# Reading a minibinder interface on a tail assembly chaperone

The target is a tail assembly chaperone: MSENFNNDLNKKSQEELELEKRQDERQVIDRLIRGVNDTYIKDYDLPEYDLKFTIKIKAPNAIQLAKIHARTASYLDGMNIYQSEYILIVYQTLSTLKLCGIDVPEFIKKEEELYNLDIIYTIGRDFINWLDTFRR

The starting design is a 72-residue minibinder: PSPEARRRERLLRTLRRLRSELQGFADKAKRRYPIVAANKGDPGAAEELATRIASDDETLADFDRRIAEAEQ

Predicted starting complex, target first:
């Protein structure tokens, strides 16, 4: 329910909200002035899977987003709207990494050898959360 | 605890965290269902959401099985 989101906003002081807004605006201005595409970078240390790697994803533009959606639909044979959140995020993330990933780890590129989709889901959820800090 | 026991504990923590997050999405979809079903302007939307809810529940059941297996 959206009430928790609204309640969280209502609990912040006005000073904290103003500071957050100014920081967000500066980040937008800095990117516009520098002309640099935003890139998501995160290091993963997952000892439960014996994996340690880095994920780099260039934030997709509108054309790249359309291609990501098309590839996701290809993975799911057009059954996107019938899939669980878990499956949707997994295949959207694989599509995102294929089209916008930089130096993607080899174990992800060998899709036929991917048996543990939890890692892909985790990467995708983290990336979506990062994108949400931009989109406001 | 052994290296294997520590690894199993970390795996269980990860599986439980993912299950909890996915339960949240499933609950949200279930709360939306009556609103979507009441909208007669889009009669297929309720069926689509119901199918997705069933798929969410199947995923959660799979996580429950995987957690039980890891606890052995």
């Amino acid at each position: 329910m959206s009430e928790n989101f609204n309640n969280d906003l209502n609990k912040k002081s006005q000073e904290e909200l103003e500071l957050e807004k100014r920081q967000d605006e500066r980040q937008v201005i800095d990117r516009l002035i520098r002309g640099v595409n935003d890139t998501y970078i995160k290091d993963y240390d997952l000892p439960e899977y014996d994996l340690k790697f880095t994920i780099k994803i260039k934030a997709p533009n509108a054309i790249q987003l359309a291609k990501i959606h098309a590839r996701t639909a290809s993975y799911l044979d057009g059954m996107n709207i019938y899939q669980s959140e878990y499956i949707l995020i997994v295949y959207q993330t694989l599509s995102t990494l294929k089209l916008c990933g930089i130096d993607v780890p080899e174990f992800i590129k060998k899709e036929e050898e991917l048996y543990n989709l939890d890692i892909i889901y985790t990467i995708g959820r983290d990336f979506i959360n990062w994108l949400d800090t931009f989109r406001r | 605890p052994s290296p294997e026991a520590r690894r199993r504990e970390r795996l269980l923590r990860t599986l439980r965290r993912l299950r909890s997050e996915l339960q949240g999405f499933a609950d949200k979809a279930k709360r939306r269902y009556p609103i979507v079903a009441a909208n007669k302007g889009d009669p297929g939307a309720a069926e689509e959401l119901a199918t997705r809810i069933a798929s969410d529940d199947e995923t959660l059941a799979d996580f429950d099985r995987r957690i039980a297996e890891a606890e052995q």

The site on the target has three main parts: a loop carrying Pro47, Glu48 and Tyr49; a mostly helical stretch from Ile81 to Ile89; and a helix presenting Asp118, Tyr121, Thr122, Arg125 and Asp126. The binder's first helix runs from the loop along the Tyr121 helix, while its second lies mainly against the Ile81 stretch.

Every verdict on binding here comes from a prediction, as does every structure, and nothing is measured. Each mutant is built from and compared with the working design, meaning the best one so far.

## The middle of the interface and its flanks

What does L18I do, in the middle of the binder's first helix? Predicted affinity rises sharply. Leu18 rests against the target's Asp118 and Tyr121, and Ile18 keeps both while also reaching Tyr86. Isoleucine is the same size as leucine but branches nearer the backbone, a shape that may fit better between these tyrosines. This mutant becomes the working design.

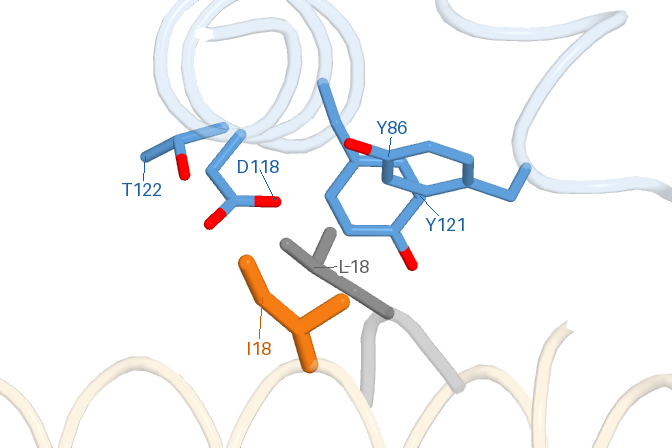
The L18I swap beside target Tyr86, Asp118, Tyr121 and Thr122, with the old side chain gray, the new one orange and target residues blue. In every panel, a dashed line is a polar contact in that particular model; some don't hold up in repeat predictions, and the text doesn't count them.

What happens when three side chains shrink together, in R10A/E48A/S55G? Predicted binding is improved. Binder Ala10 gives up the target's Pro47 but stays against its Glu48. On the second helix, Ala48 still meets target Ile81 and Tyr82, while Gly55 loses serine's hydrogen bond to the Tyr82 backbone and only grazes Ser84. The binder's Ile18 also leaves Tyr86, and its Thr59 loses a hydrogen bond to Ser84. Alanine may suit the nonpolar Ile81 patch better than glutamate, but the contacts hardly explain the gain, and no single swap can claim it. All three are carried forward.

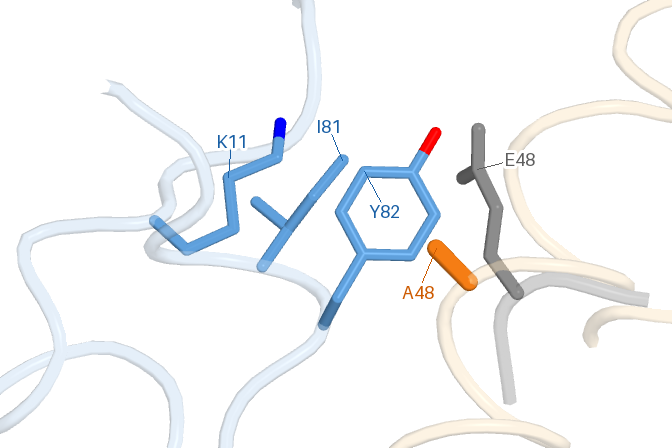
The binder's E48A swap with target Lys11, Ile81 and Tyr82.

How does R17W/R52T/T59W fare, with a tryptophan on each helix? The predicted effect is negative. Binder Trp17 trades arginine's hydrogen bond to target Thr122 for contact with Tyr121, Thr122 and Arg125. Binder Thr52 bonds to the target backbone at Ile81 and Tyr82 instead of Gln83, and Trp59 extends to target Ile87. The binder shifts, perhaps to accommodate the rings, and its Leu22, Phe25 and Asp56 lose contact with target Tyr121, Arg125 and Ser84, respectively.

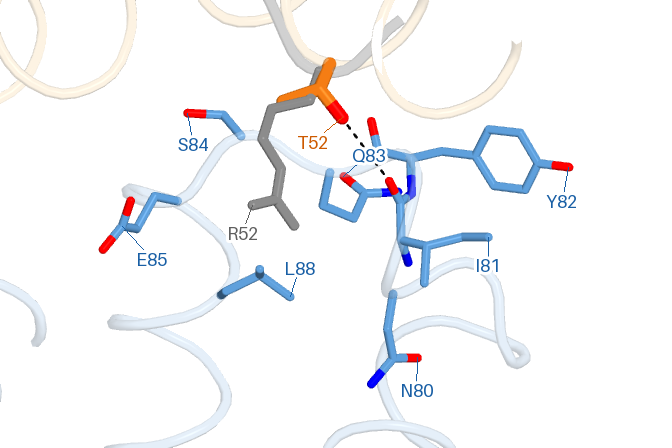
The R52T swap beside the target stretch from Asn80 to Glu85, and Leu88.

## Around the target's Arg125 and Glu85

What if F25I replaces a first-helix ring with a branched chain? Predicted affinity falls. Phe25 spans the target's Glu85, Ile89 and Arg125, whereas Ile25 reaches only Glu85. Both side chains are hydrophobic, so the ring's length and broad face are probably what matter. Phe25 stays.

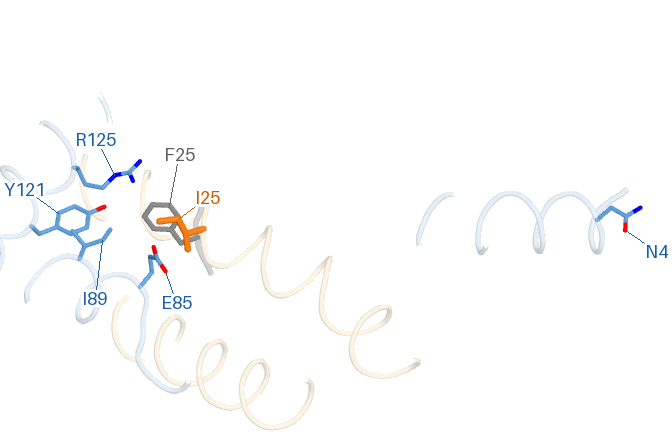
The F25I swap among target Glu85, Ile89, Tyr121 and Arg125.

And R17E/E69A, which reverses a charge facing the Tyr121 helix? This mutant is expected to be a weaker binder. Glu17 forms a salt bridge with target Arg125 in place of the hydrogen bond to Thr122, and binder Phe25 loses its contact with that arginine. The new pairing may draw Arg125 away from the ring. Binder position 69 makes no steady contact either way, though its swap could still contribute.

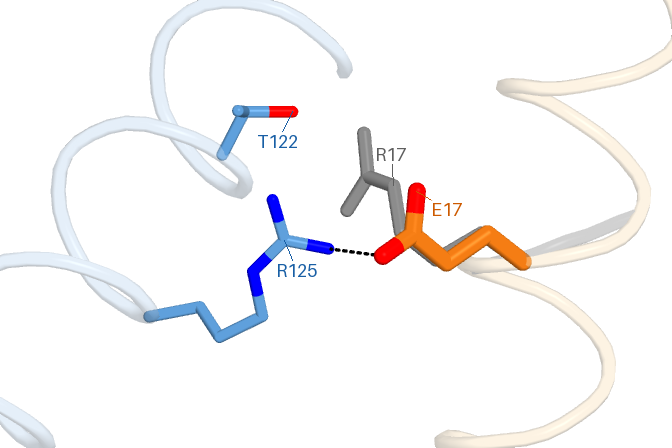
The R17E swap with target Thr122 and Arg125.

Does R52F, on the second helix, make a difference? Predicted binding is essentially unchanged. Arg52 touches the target's Phe5 and Gln83 and hydrogen-bonds to the Gln83 backbone, while Phe52 lies along Gln83, Ser84, Glu85 and Leu88. The ring's contacts plausibly offset the lost bond. The working design keeps arginine.

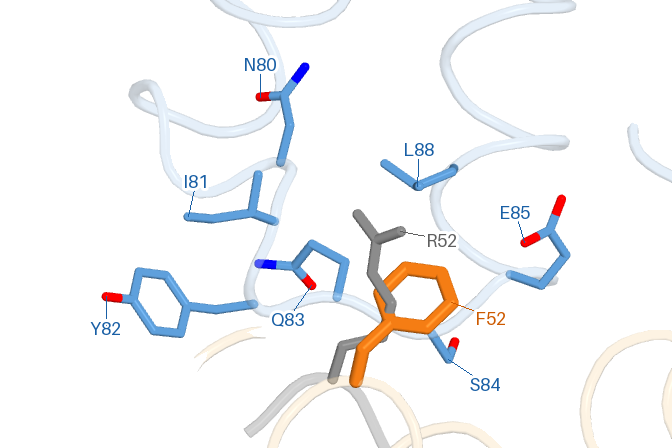
The R52F swap near target Gln83, Ser84, Glu85 and Leu88.

## The Tyr82 patch and the Pro47 loop

What follows from shortening a side chain on each helix with R17K/A48G? The result is a predicted loss. Binder Lys17 keeps the positive charge but finds no steady partner, where arginine bonds to target Thr122. Gly48, lacking alanine's methyl group, scarcely reaches target Ile81 and Tyr82, and the binder shifts. Glycine also tends to loosen helices, so either swap could be responsible.

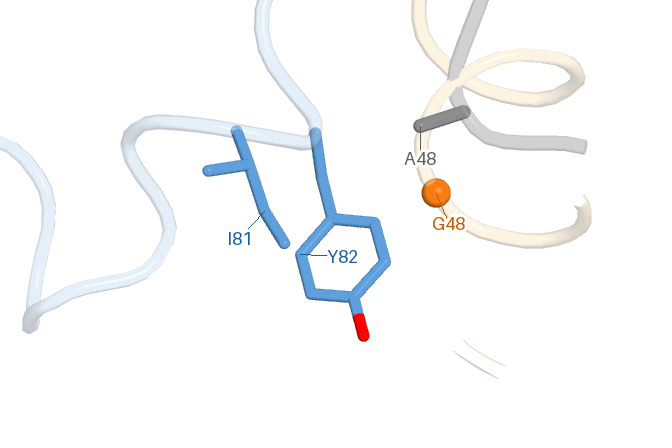
The A48G swap facing target Ile81 and Tyr82.

Suppose the same lysine comes with a different partner, as A10R/R17K? Predicted binding is reduced. Binder Arg10 regains the target's Pro47, while Lys17 again loses the bond to target Thr122. The shared swap suggests that arginine's reach and hydrogen bonding matter at position 17, although neither mutant isolates it.

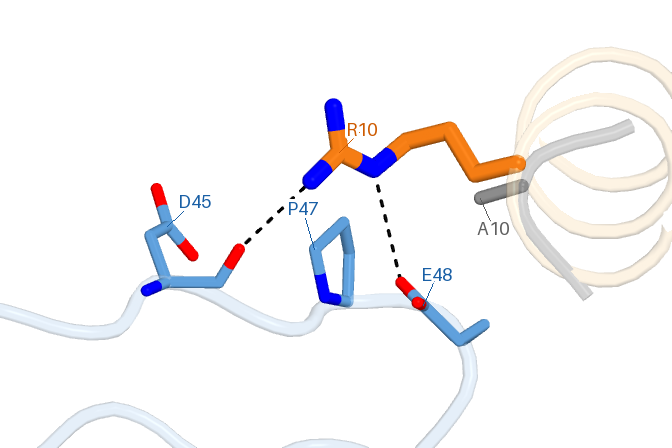
The A10R swap beside target Asp45, Pro47 and Glu48.

Where does A10E/K28V/R52Q lead, as it makes the binder more negative? To a large predicted loss. The binder is modelled in a different pose, with Glu10 off the target loop, Val28 against target Leu19 and Arg22, and Gln52 bonded to target Gln23 and touching Arg26. These contacts belong to another arrangement, so they say little about which swap unsettles the original one.

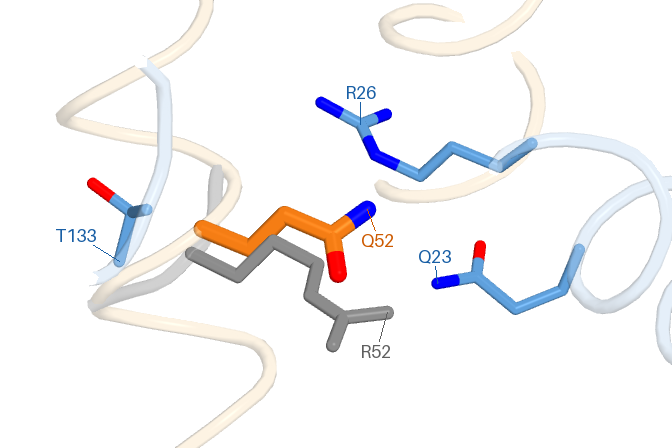
The R52Q swap with target Gln23, Arg26 and Thr133, the old binder laid onto the new pose.

What about T51Y, which puts a ring opposite the target's Tyr82? Predicted affinity holds about level. Threonine already touches Tyr82, and tyrosine finds no further partner, so the extra bulk seems to add little. Binder Thr51 stays.

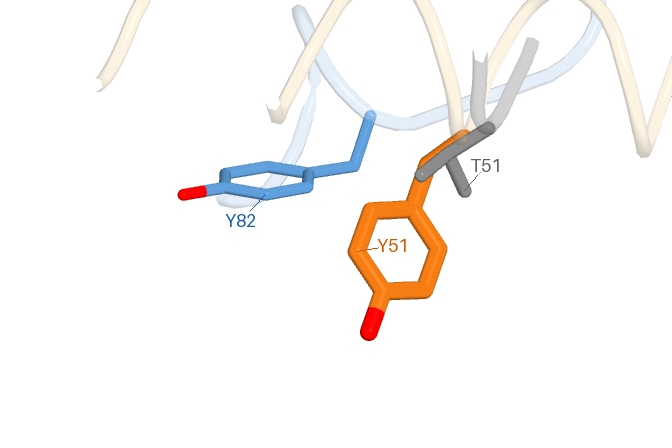
The T51Y swap next to target Tyr82.

## From Ser84 across the tyrosines to the loop

How does the design respond to N39H/D56N? The predicted effect is roughly neutral. Position 39 sits in a binder loop, without steady target contact before or after. Binder Asn56 keeps aspartate's contact with target Ser84 and its bond to the Glu85 backbone, and adds a bond to the Glu85 side chain. A surface hydrogen bond competes with water, which may be why so little changes. Neither swap is kept.

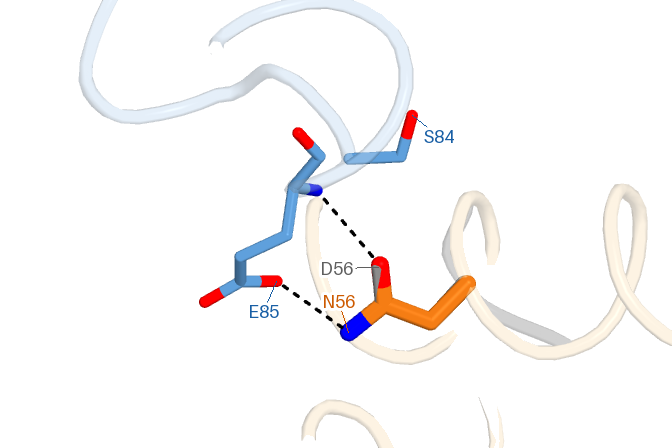
The D56N swap with target Ser84 and Glu85.

What comes of L22I/R66M, a change of shape on one helix and of charge on the other? Predicted affinity falls steeply. Binder Leu22 touches both Tyr86 and Tyr121 of the target, but Ile22 keeps only Tyr86, and Met66 cannot make arginine's salt bridge to target Asp118. Other binder residues pick up tyrosine contacts, apparently without compensating. Either loss, or both, may account for the drop.

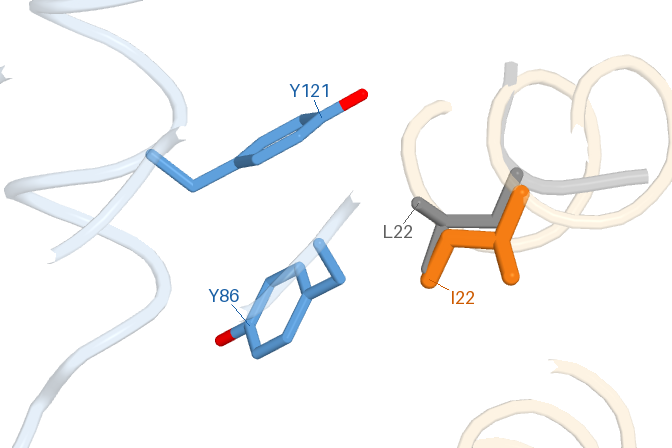
The L22I swap with target Tyr86 and Tyr121.

And leucine to isoleucine on its own, as L11I near the start of the first helix? A weaker binder is expected. Leu11 touches the target's Glu48 and Tyr49, while Ile11 loses Tyr49, though binder Arg7 gains a bond to the loop's backbone. The lost contact may contribute, as may isoleucine's branch beside the backbone, which is less comfortable in a helix.

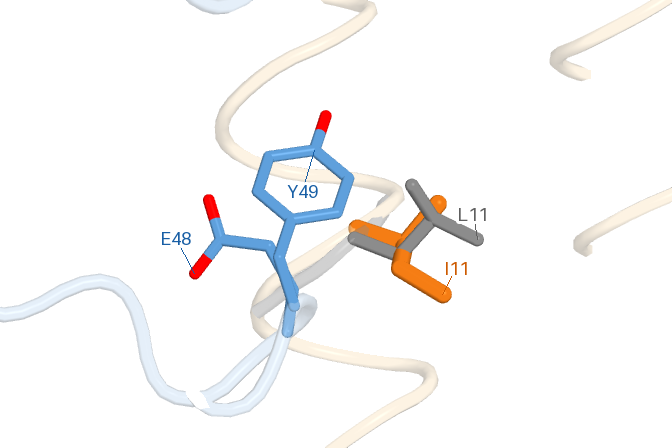
The L11I swap beside target Glu48 and Tyr49.

## Along the first helix and over to Gln83

What does a small polar residue do at the centre, in I18S? Predicted binding is greatly reduced. Ser18 still touches target Tyr121 but loses Asp118. The change spreads along the binder: Glu21 and Leu22 both let go of Tyr121, and Phe25 leaves target Ile89. Binder Arg17 gains target Asp126 but also nears the like charge of Lys42. Nonpolar bulk at position 18 appears to keep its neighbours seated.

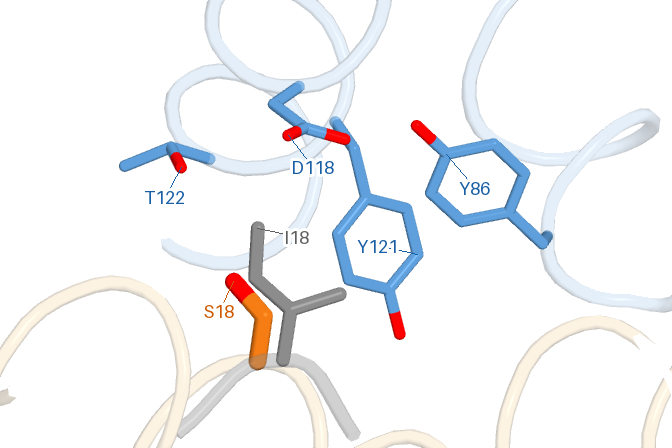
The I18S swap among target Tyr86, Asp118, Tyr121 and Thr122.

How do three branched residues on the first helix, A10V/E21T/R32I, play out? The predicted effect is strongly negative. Binder Val10 touches target Glu48 much as alanine does. Thr21, however, only brushes target Tyr121, giving up glutamate's hydrogen bond to it and the salt bridge to Arg125, and Ile32 loses arginine's contact with target Phe5. Losing Glu21 is the likeliest cause, though it is not tested alone.

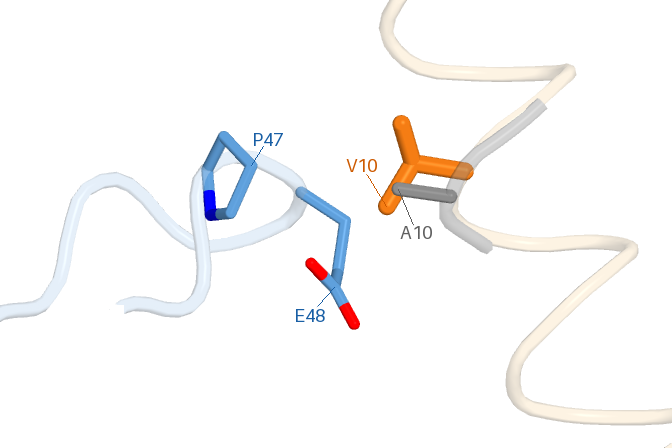
The A10V swap beside target Pro47 and Glu48.

What should we expect from R7M/L22F? Predicted binding is far weaker. In the working design, Arg7 lies against target Pro47 and Leu22 against target Tyr86 and Tyr121. The mutant cannot be placed reliably on the target, so there are no new contacts to interpret. Phenylalanine might crowd the tyrosines, but that is conjecture.

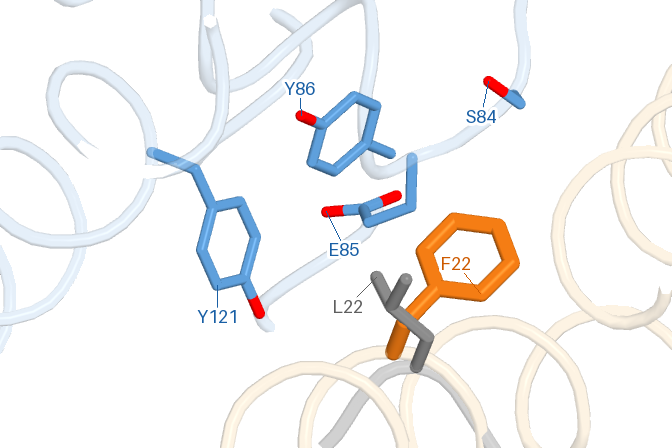
The L22F swap with target Ser84, Glu85, Tyr86 and Tyr121, the mutant laid onto the earlier design's pose.

What does L11Q/R52K bring, with a polar residue by the loop and a lysine by Gln83? A predicted gain. Binder Lys52 keeps the bond to the target's Gln83 backbone and, while leaving Phe5, forms a salt bridge with Glu85. Gln11 loses target Tyr49 and only skims Glu48, so the Tyr49 contact is evidently dispensable here. Elsewhere, binder Ala10 reaches target Pro47, Arg17 pairs with target Asp126, and Ile18 regains target Tyr86. The salt bridges may explain the gain, but neither swap is isolated. Both enter the working design.

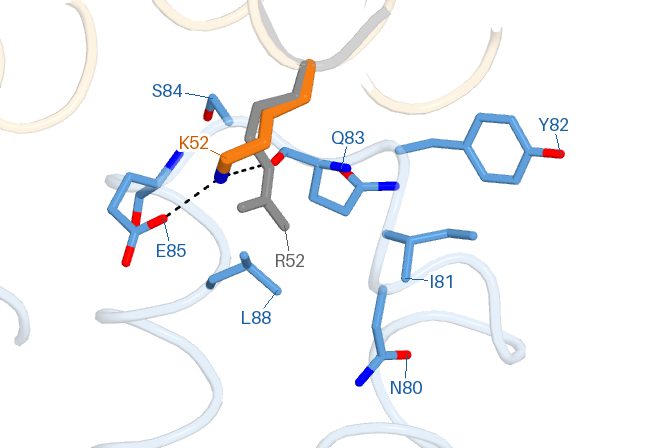
The R52K swap near target Gln83, Ser84, Glu85 and Leu88.

## The whole interface

The best design overall carries R10A/L11Q/L18I/E48A/R52K/S55G and is expected to be a much stronger binder than the start: PSPEARRREAQLRTLRRIRSELQGFADKAKRRYPIVAANKGDPGAAEALATKIAGDDETLADFDRRIAEAEQ

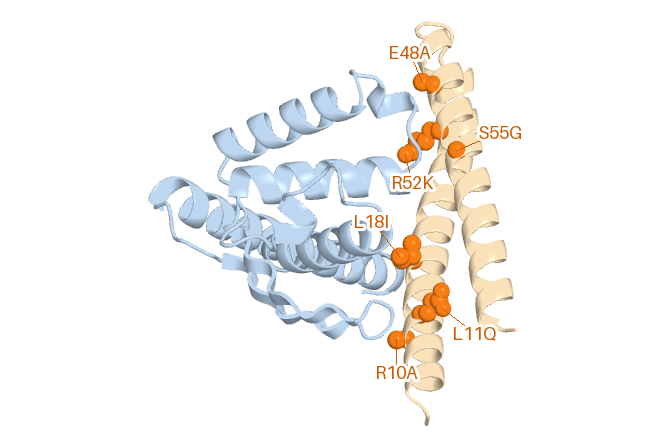
The whole final complex, with the target pale blue, the binder pale orange and the side chains that differ from the start as orange spheres.

The predictions favor a closely fitted nonpolar centre on the binder's first helix: isoleucine at 18 and leucine at 22 against target Tyr86 and Tyr121, and phenylalanine at 25 across target Glu85, Ile89 and Arg125. Single swaps support positions 18 and 25, while the case for 22 rests on combinations.

Around that centre, they favor long, charged binder side chains that complement the target: Arg17 near Thr122 and Asp126, Glu21 at Tyr121 and Arg125, Lys52 at Glu85, and Arg66 at Asp118. This evidence also comes from combined swaps. At the binder's edges, alanine serves at 10 and 48, and positions 51 and 56 tolerate tyrosine and asparagine without predicted benefit.

The predictions disfavor a small polar residue at binder position 18, isoleucine at 11 or 25, and combinations that replace Arg17, Glu21, Leu22 or Arg66. Added bulk and extra contacts do not reliably raise predicted affinity, particularly when they come with a disturbed fit around the target's Tyr121 and Arg125.